A methionine at the very start of the chain sits within the binding site on the target, human Hikeshi, among nonpolar side chains and acidic loop residues.

Target sequence: MFGCLVAGRLVQTAAQQVAEDKFVFDLPDYESINHVVVFMLGTIPFPEGMGGSVYFSYPDSNGMPVWQLLGFVTNGKPSAIFKISGLKSGEGSQHPFGAMNIVRTPSVAQIGISVELLDSMAQQTPVGNAAVSSVDSFTQFTQKMLDNFYNFASSFAVSQAQMTPSPSEMFIPANVVLKWYENFQRRLAQNPLFW

The starting design, a helical minibinder of 83 residues: SVEELAEEIRLALEYVQRIYEYAKKLLEQGDVEKALRRLQLAYKWAKIALERAQELGLTELIEEAQELIQQIEELMEKIRESQ

Modelled complex:
């Protein structure tokens, strides 16, 4: 049914059912999370005419849950990336002194999925620009990876005019692919989102 | 893998079972309309789970889904007869 992914964490695939039509994933250490992916695993879709409203919940200064609509997942759009970094405001919470929170207590946020009629979902408005298209993000990553590879490899190209047999052909030294792979891995290890 | 797909189907049937039990509780409380909406949701998902289990030849899950579907249908028919 549902999946939830945070970069650098294991995929969650076993949502807790908190009501007949409401499902939850826990997000421990949520203050370190910038983006979350919510998706359908694909074996069990939504019933016809239904979809999922996706919410983010974090505890306020009183420990009470604050729910914010991030966006939607449907059978027609079965995955979405949501930005949550701007939604985790706890520092500006209504602390009695208005001062900085010197002691930070670890807390667990939640991703909630409410199974609803598509017509009902159409009347809801997500907060800010929380939703990021997963297709657009994957396409952008793929395009940047291809551009990076092409630019790297082509910088090592030699004209066949610099070689004896066939001047119209271009050649790439055999180690260029390895050099590209090592460089891309190093950059990705330094910043998993450098793309 | 077939094992990961089977686990997804099993989890869905667990969700359906809980919806069914809650619908029975709603009927005991006299909340017939709420119970019927829960049963309709449970029925739709149970039918999808049966379809997926049949496509994968998962005999145990087929039997579990068929039993749940029968229970849901019987309860919905009981509601119709009492109205």
């Amino acid at each position: 049914m549902f999946g939830c992914l945070v970069a650098g964490r294991l995929v969650q695939t076993a949502a807790q059912q908190v009501a007949e039509d409401k499902f939850v994933f826990d997000l421990p250490d949520y203050e370190s999370i910038n983006h979350v992916v919510v998706f359908m695993l694909g074996t069990i879709p939504f019933p016809e005419g239904m979809g999922g409203s996706v919410y983010f919940s974090y505890p306020d200064s009183n420990g009470m849950p604050v729910w914010q609509l991030l966006g939607f997942v449907t059978n027609g759009k079965p995955s979405a990336i949501f930005k949550i970094s701007g939604l985790k405001s706890g520092e500006g919470s209504q602390h009695p002194f208005g001062a900085m929170n010197i002691v930070r207590t670890p807390s667990v946020a939640q991703i909630g999925i409410s199974v609803e009629l598509l017509d009902s979902m159409a009347q809801q408005t997500p907060v800010g620009n929380a939703a990021v298209s997963s297709v657009d993000s994957f396409t952008q990553f793929t395009q940047k990876m291809l551009d990076n590879f092409y630019n790297f490899a082509s910088s090592f190209a030699v004209s066949q005019a610099q070689m004896t047999p066939s001047p119209s052909e271009m050649f790439i030294p055999a180690n260029v692919v390895l050099k590209w792979y090592e460089n891309f891995q190093r950059r990705l290890a330094q910043n998993p989102l450098f793309w | 893998s077939v094992e990961e797909l089977a686990e997804e189907i099993r989890l869905a049937l667990e969700y359906v079972q809980r919806i069914y039990e809650y619908a029975k509780k709603l009927l005991e409380q006299g909340d017939v309309e709420k119970a019927l909406r829960r049963l309709q949701l449970a029925y739709k998902w149970a039918k999808i789970a049966l379809e997926r289990a049949q496509e994968l030849g998962l005999t145990e899950l087929i039997e579990e889904a068929q039993e749940l579907i029968q229970q849901i249908e019987e309860l919905m028919e009981k509601i119709r007869e009492s109205q």

Binder A12 and Y15, on helix 1, and W45, on helix 2, all lie against that methionine, target M1. Every structure and verdict on binding here is a computed prediction, untested by experiment.

What happens with I to M at position 19 and Y to R at position 22?

Result: The model finds binding about as likely as before, so the starting design remains the working design. On helix 1, M19 rests against target E20 as isoleucine did, while position 22 shifts from target E20 to A19. Binder W45 loses its hydrogen bond to the backbone of target P45.

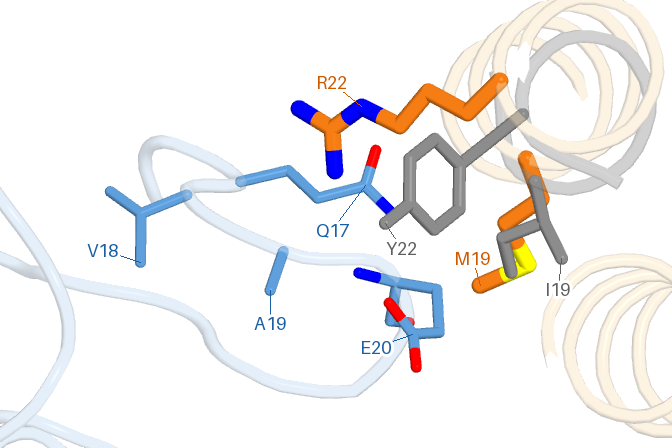
I to M at position 19 and Y to R at position 22, old side chains gray and new ones orange, with target Q17, V18, A19 and E20 in blue. The close-ups each come from a single predicted structure, whose polar contacts are dashed; only those that persist from model to model count as bonds in the text.

How about E to S at position 8 and I to Y at position 19?

Result: Binding becomes far less likely, by the model, and the pair is dropped. The binder cannot be placed reliably, so its new contacts are unknown. In helix 1, E8 had hydrogen-bonded to target T43 and the backbone of M1, T43 and I44. Serine may be too short for that, though a bulky tyrosine beside target E20 could also be responsible.

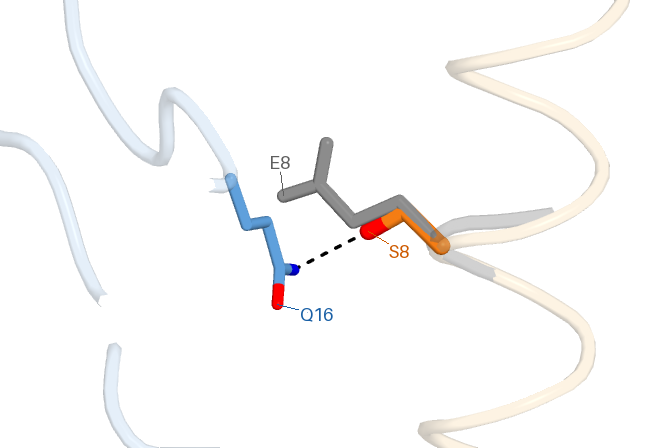
E to S at position 8, with the old binder laid onto the new pose and target Q16 drawn.

What follows from Y to F at position 15 and R to I at position 52?

Result: This variant is predicted to be far less likely to bind and is set aside. No dependable pose emerges. Y15 had hydrogen-bonded to the backbone of target A15, and R52, on helix 2, to that of target T43. Neither new side chain can make such a bond, and either loss may matter.

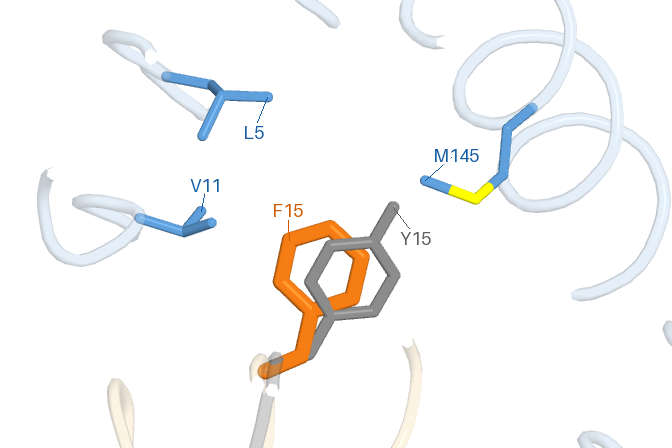
Y to F at position 15, with the old binder overlaid on the new pose and target L5, V11 and M145 drawn.

What if Y to R at position 22 comes with Q to R at position 40?

Result: The model rates this more likely to bind, and it becomes the working design. Neither arginine holds a steady contact with the target, whereas Y22 had touched E20. On helix 2, binder L41 now meets target E20 and binder I48 meets target P47, so the benefit may be indirect.

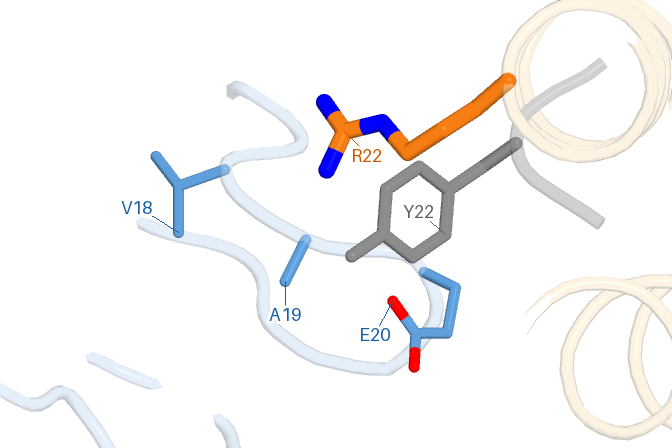
Y to R at position 22, with target V18, A19 and E20.

How do E to L at position 7 and R to Q at position 40 fare?

Result: They leave the design less likely to bind, by the model, and are not kept. Neither position steadily touches the target before or after. Binder I48 loses its contact with target P47, but the contacts explain little else.

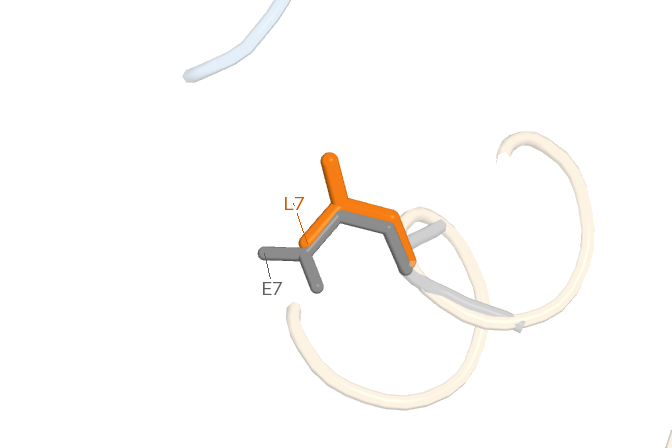
E to L at position 7, with the old binder laid onto the new pose and no target residue near enough to draw.

What comes of L to Y at position 11, Y to H at position 15 and R to L at position 18?

Result: The predicted chance of binding is about level, and the working design stands. Y11 gives up leucine's contact with target A14 and takes on much of the role of Y15, touching target M1 and Q17 and bonding to the A15 backbone. H15 stays against target F23 and hydrogen-bonds to Q17 and the E20 backbone, while position 18 still only grazes Q17. A tyrosine one helical turn away seems able to compensate.

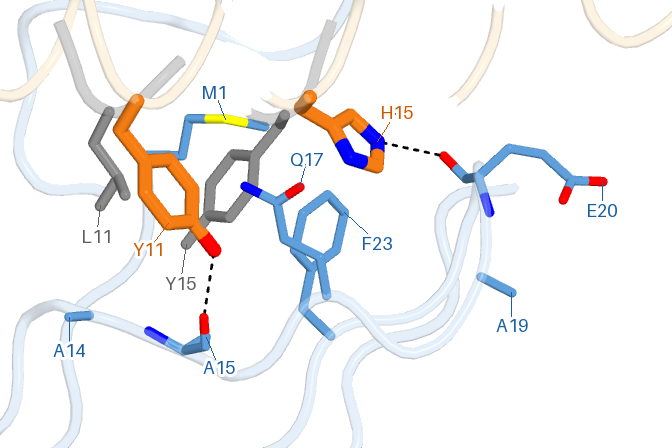
Y to H at position 15 and L to Y at position 11, with target residues including M1, A15, Q17, E20 and F23.

And E to Y at position 7, L to R at position 11, R to A at position 38 and R to Q at position 40?

Result: By the model, binding is far more likely, and all four enter the working design. Y7 newly brushes target T13 and A14, and R11 lies against A14 as leucine did. A38 still touches target E20 without arginine's salt bridge, and position 40 stays off the interface. The contacts recently gained by binder L41 and I48 disappear. None of this explains so large a gain, and no single substitution can be credited.

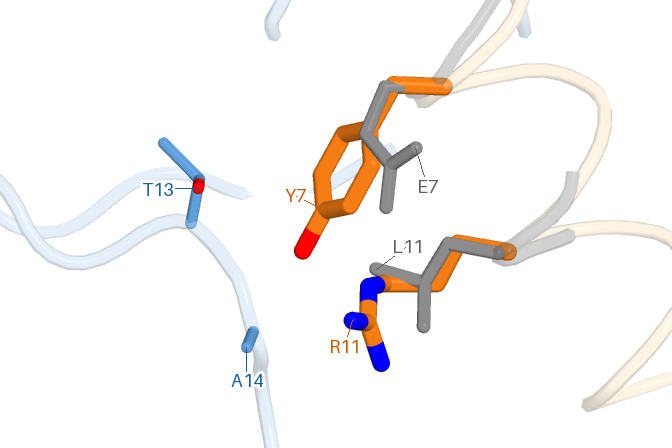
L to R at position 11 and E to Y at position 7, with target T13 and A14.

What does R to W at position 37 do?

Result: It makes the design more likely to bind, by the model, and is carried forward. Arginine had no lasting target contact from this spot on helix 2. Tryptophan settles against target M50 and L117 and hydrogen-bonds to D21. Its broad ring and NH group probably suit a nonpolar patch bordered by an acid.

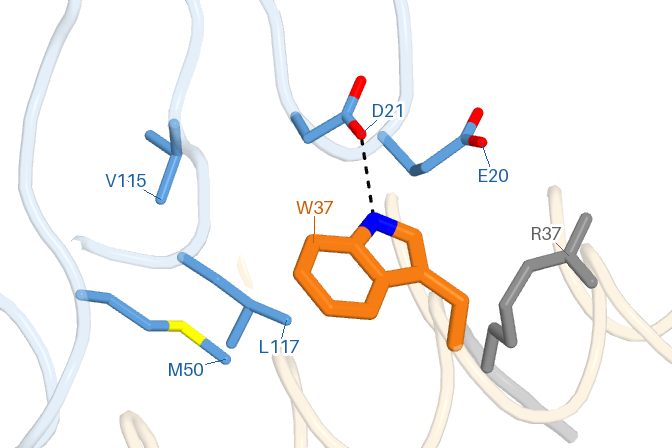
R to W at position 37, with target E20, D21, M50, V115 and L117.

What about V to I at position 16?

Result: Predicted binding is about as likely as before, so valine stays. Neither side chain steadily touches the target from helix 1. Nearby, binder R11 gains hydrogen bonds to target T13, while binder E8 loses those to target T43.

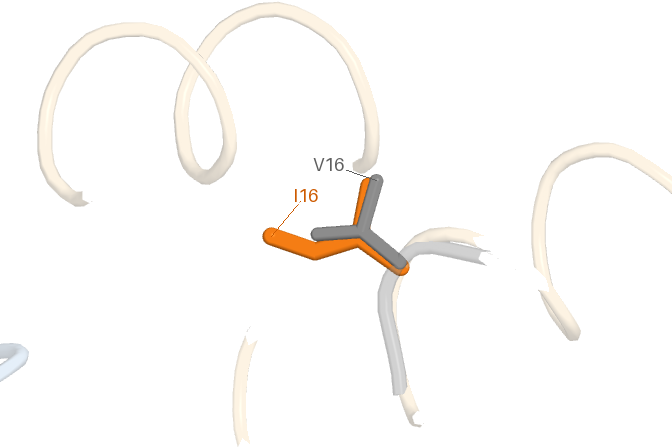
V to I at position 16, with no target residue near enough to draw.

How does the design respond to Y to E at position 7 and L to R at position 26?

Result: The model sees no real change in the likelihood of binding, and neither is adopted. On helix 1, R26 forms a salt bridge with target E20, which leucine only skimmed. Position 7 has no steady contact in either form.

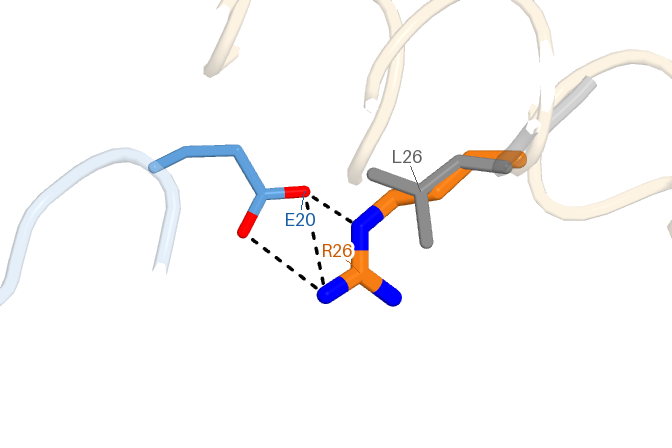
L to R at position 26, with target E20.

What if V to I at position 16 accompanies L to R at position 26?

Result: Binding is about equally likely in the model, leaving the working design unchanged. R26 again pairs with target E20, and I16 stays off the interface. The backbone of binder Y15 gains a hydrogen bond to target Q17, while binder L5 loses touch with target T43.

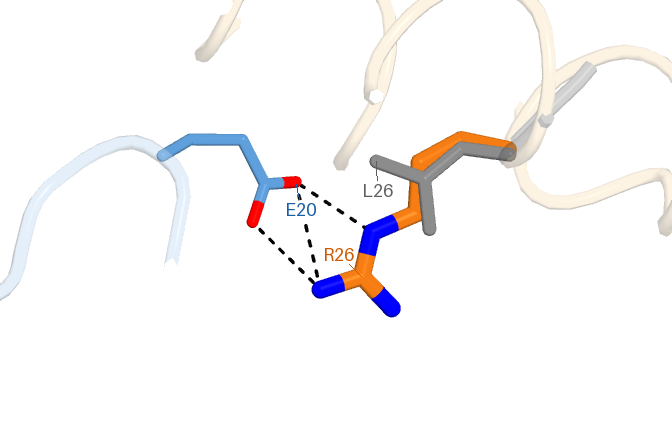
L to R at position 26, shown with target E20.

What is the effect of Y to E at position 7, V to A at position 16 and W to R at position 37?

Result: The model judges binding far less likely, and the set is discarded. R37 loses tryptophan's hold on target D21, M50 and L117, which probably contributes, given the round that changed position 37 alone. Positions 7 and 16 have no steady target contact either way, though alanine might loosen the binder's own packing.

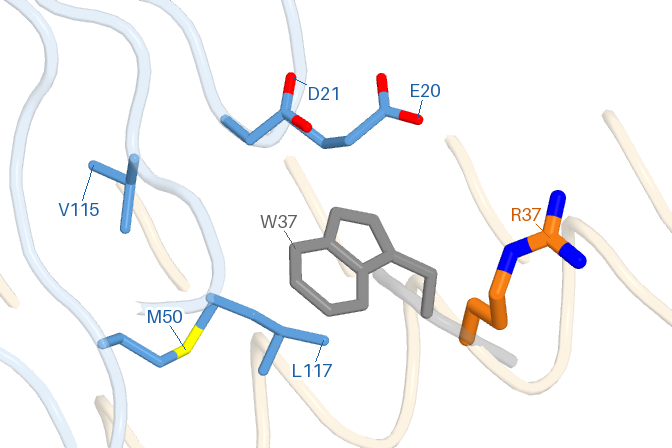
W to R at position 37, with target E20, D21, M50, V115 and L117.

Where do Y to E at position 7, W to R at position 37 and L to Q at position 41 lead?

Result: Far less likely to bind, by the model, this variant is left behind. It has no trustworthy pose. Binder L41 had rested on target D21 and P47, one turn from W37. Making both positions polar plausibly spoils a nonpolar face of helix 2, though the three effects cannot be separated.

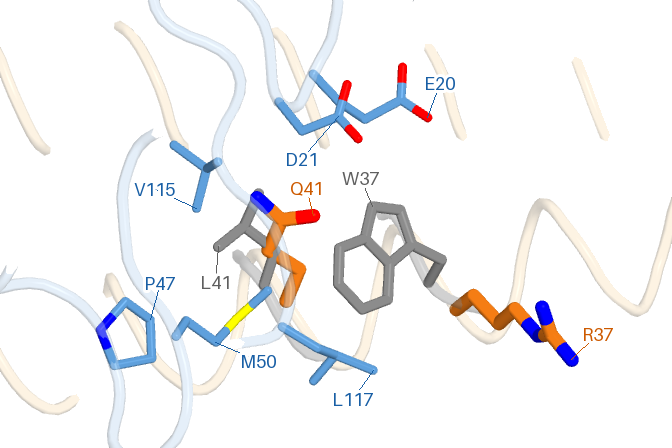
L to Q at position 41 and W to R at position 37, with target residues including D21, P47, M50 and L117.

What happens with E to L at position 4, V to I at position 16 and L to R at position 26?

Result: The design is slightly more likely to bind, by the model, and all three are kept. R26 turns a glancing contact with target E20 into a salt bridge, while positions 4 and 16 still lack steady target contacts. The backbone of binder Y15 bonds to target Q17, and binder E8 loses its bond to the target T43 backbone. The other two substitutions were neutral together, so L4 may tip the balance, for reasons the contacts do not show.

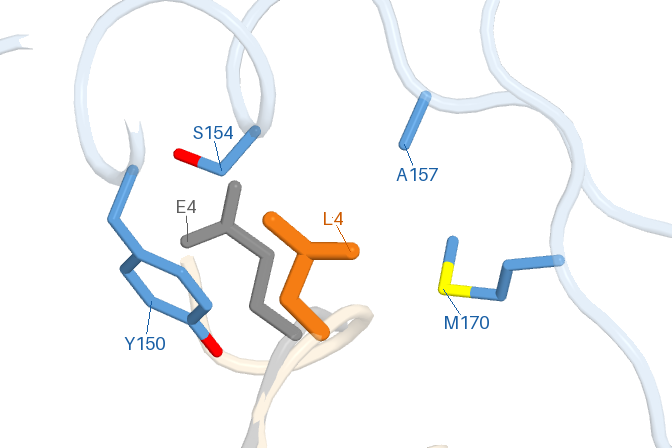
E to L at position 4, with the old binder laid onto the new pose and target Y150, S154, A157 and M170 drawn.

This working design is the best overall, with a confidently predicted interface, and the model finds it far more likely to bind than the start.

Final sequence: SVELLAYEIRRALEYIQRIYERAKKRLEQGDVEKALWALQLAYKWAKIALERAQELGLTELIEEAQELIQQIEELMEKIRESQ

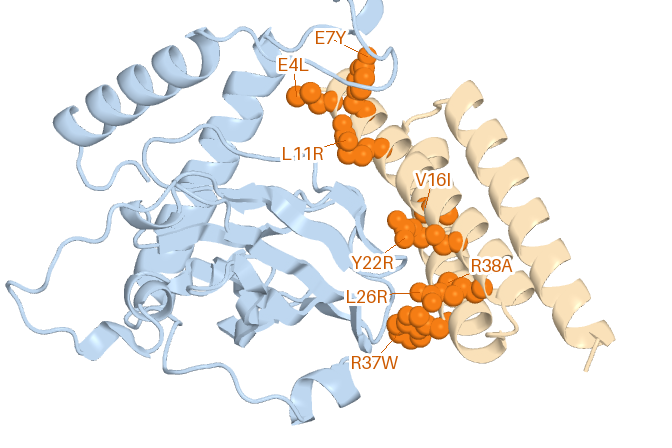
The whole final complex, with the target pale blue, the binder pale orange and side chains that differ from the start as orange spheres.

What does Hikeshi want from a binder?

The predictions favor aromatic side chains, binder Y15 and W45, over target M1 and F23, and a tryptophan at position 37 reaching target M50, L117 and D21. Nonpolar binder A12, L41 and I48 fill in along the target loop from I44 to P47. Binder E8 and R52 supply long polar side chains that hydrogen-bond to target T43. A salt bridge to target E20 appears optional, as the design can lose or gain one without the outcome following suit.

The predictions disfavor returning position 37 to arginine. They also warn against shortening E8, making binder L41 polar, or stripping hydrogen-bonding groups from Y15 and R52 without replacement, though each of these is tested only alongside other substitutions.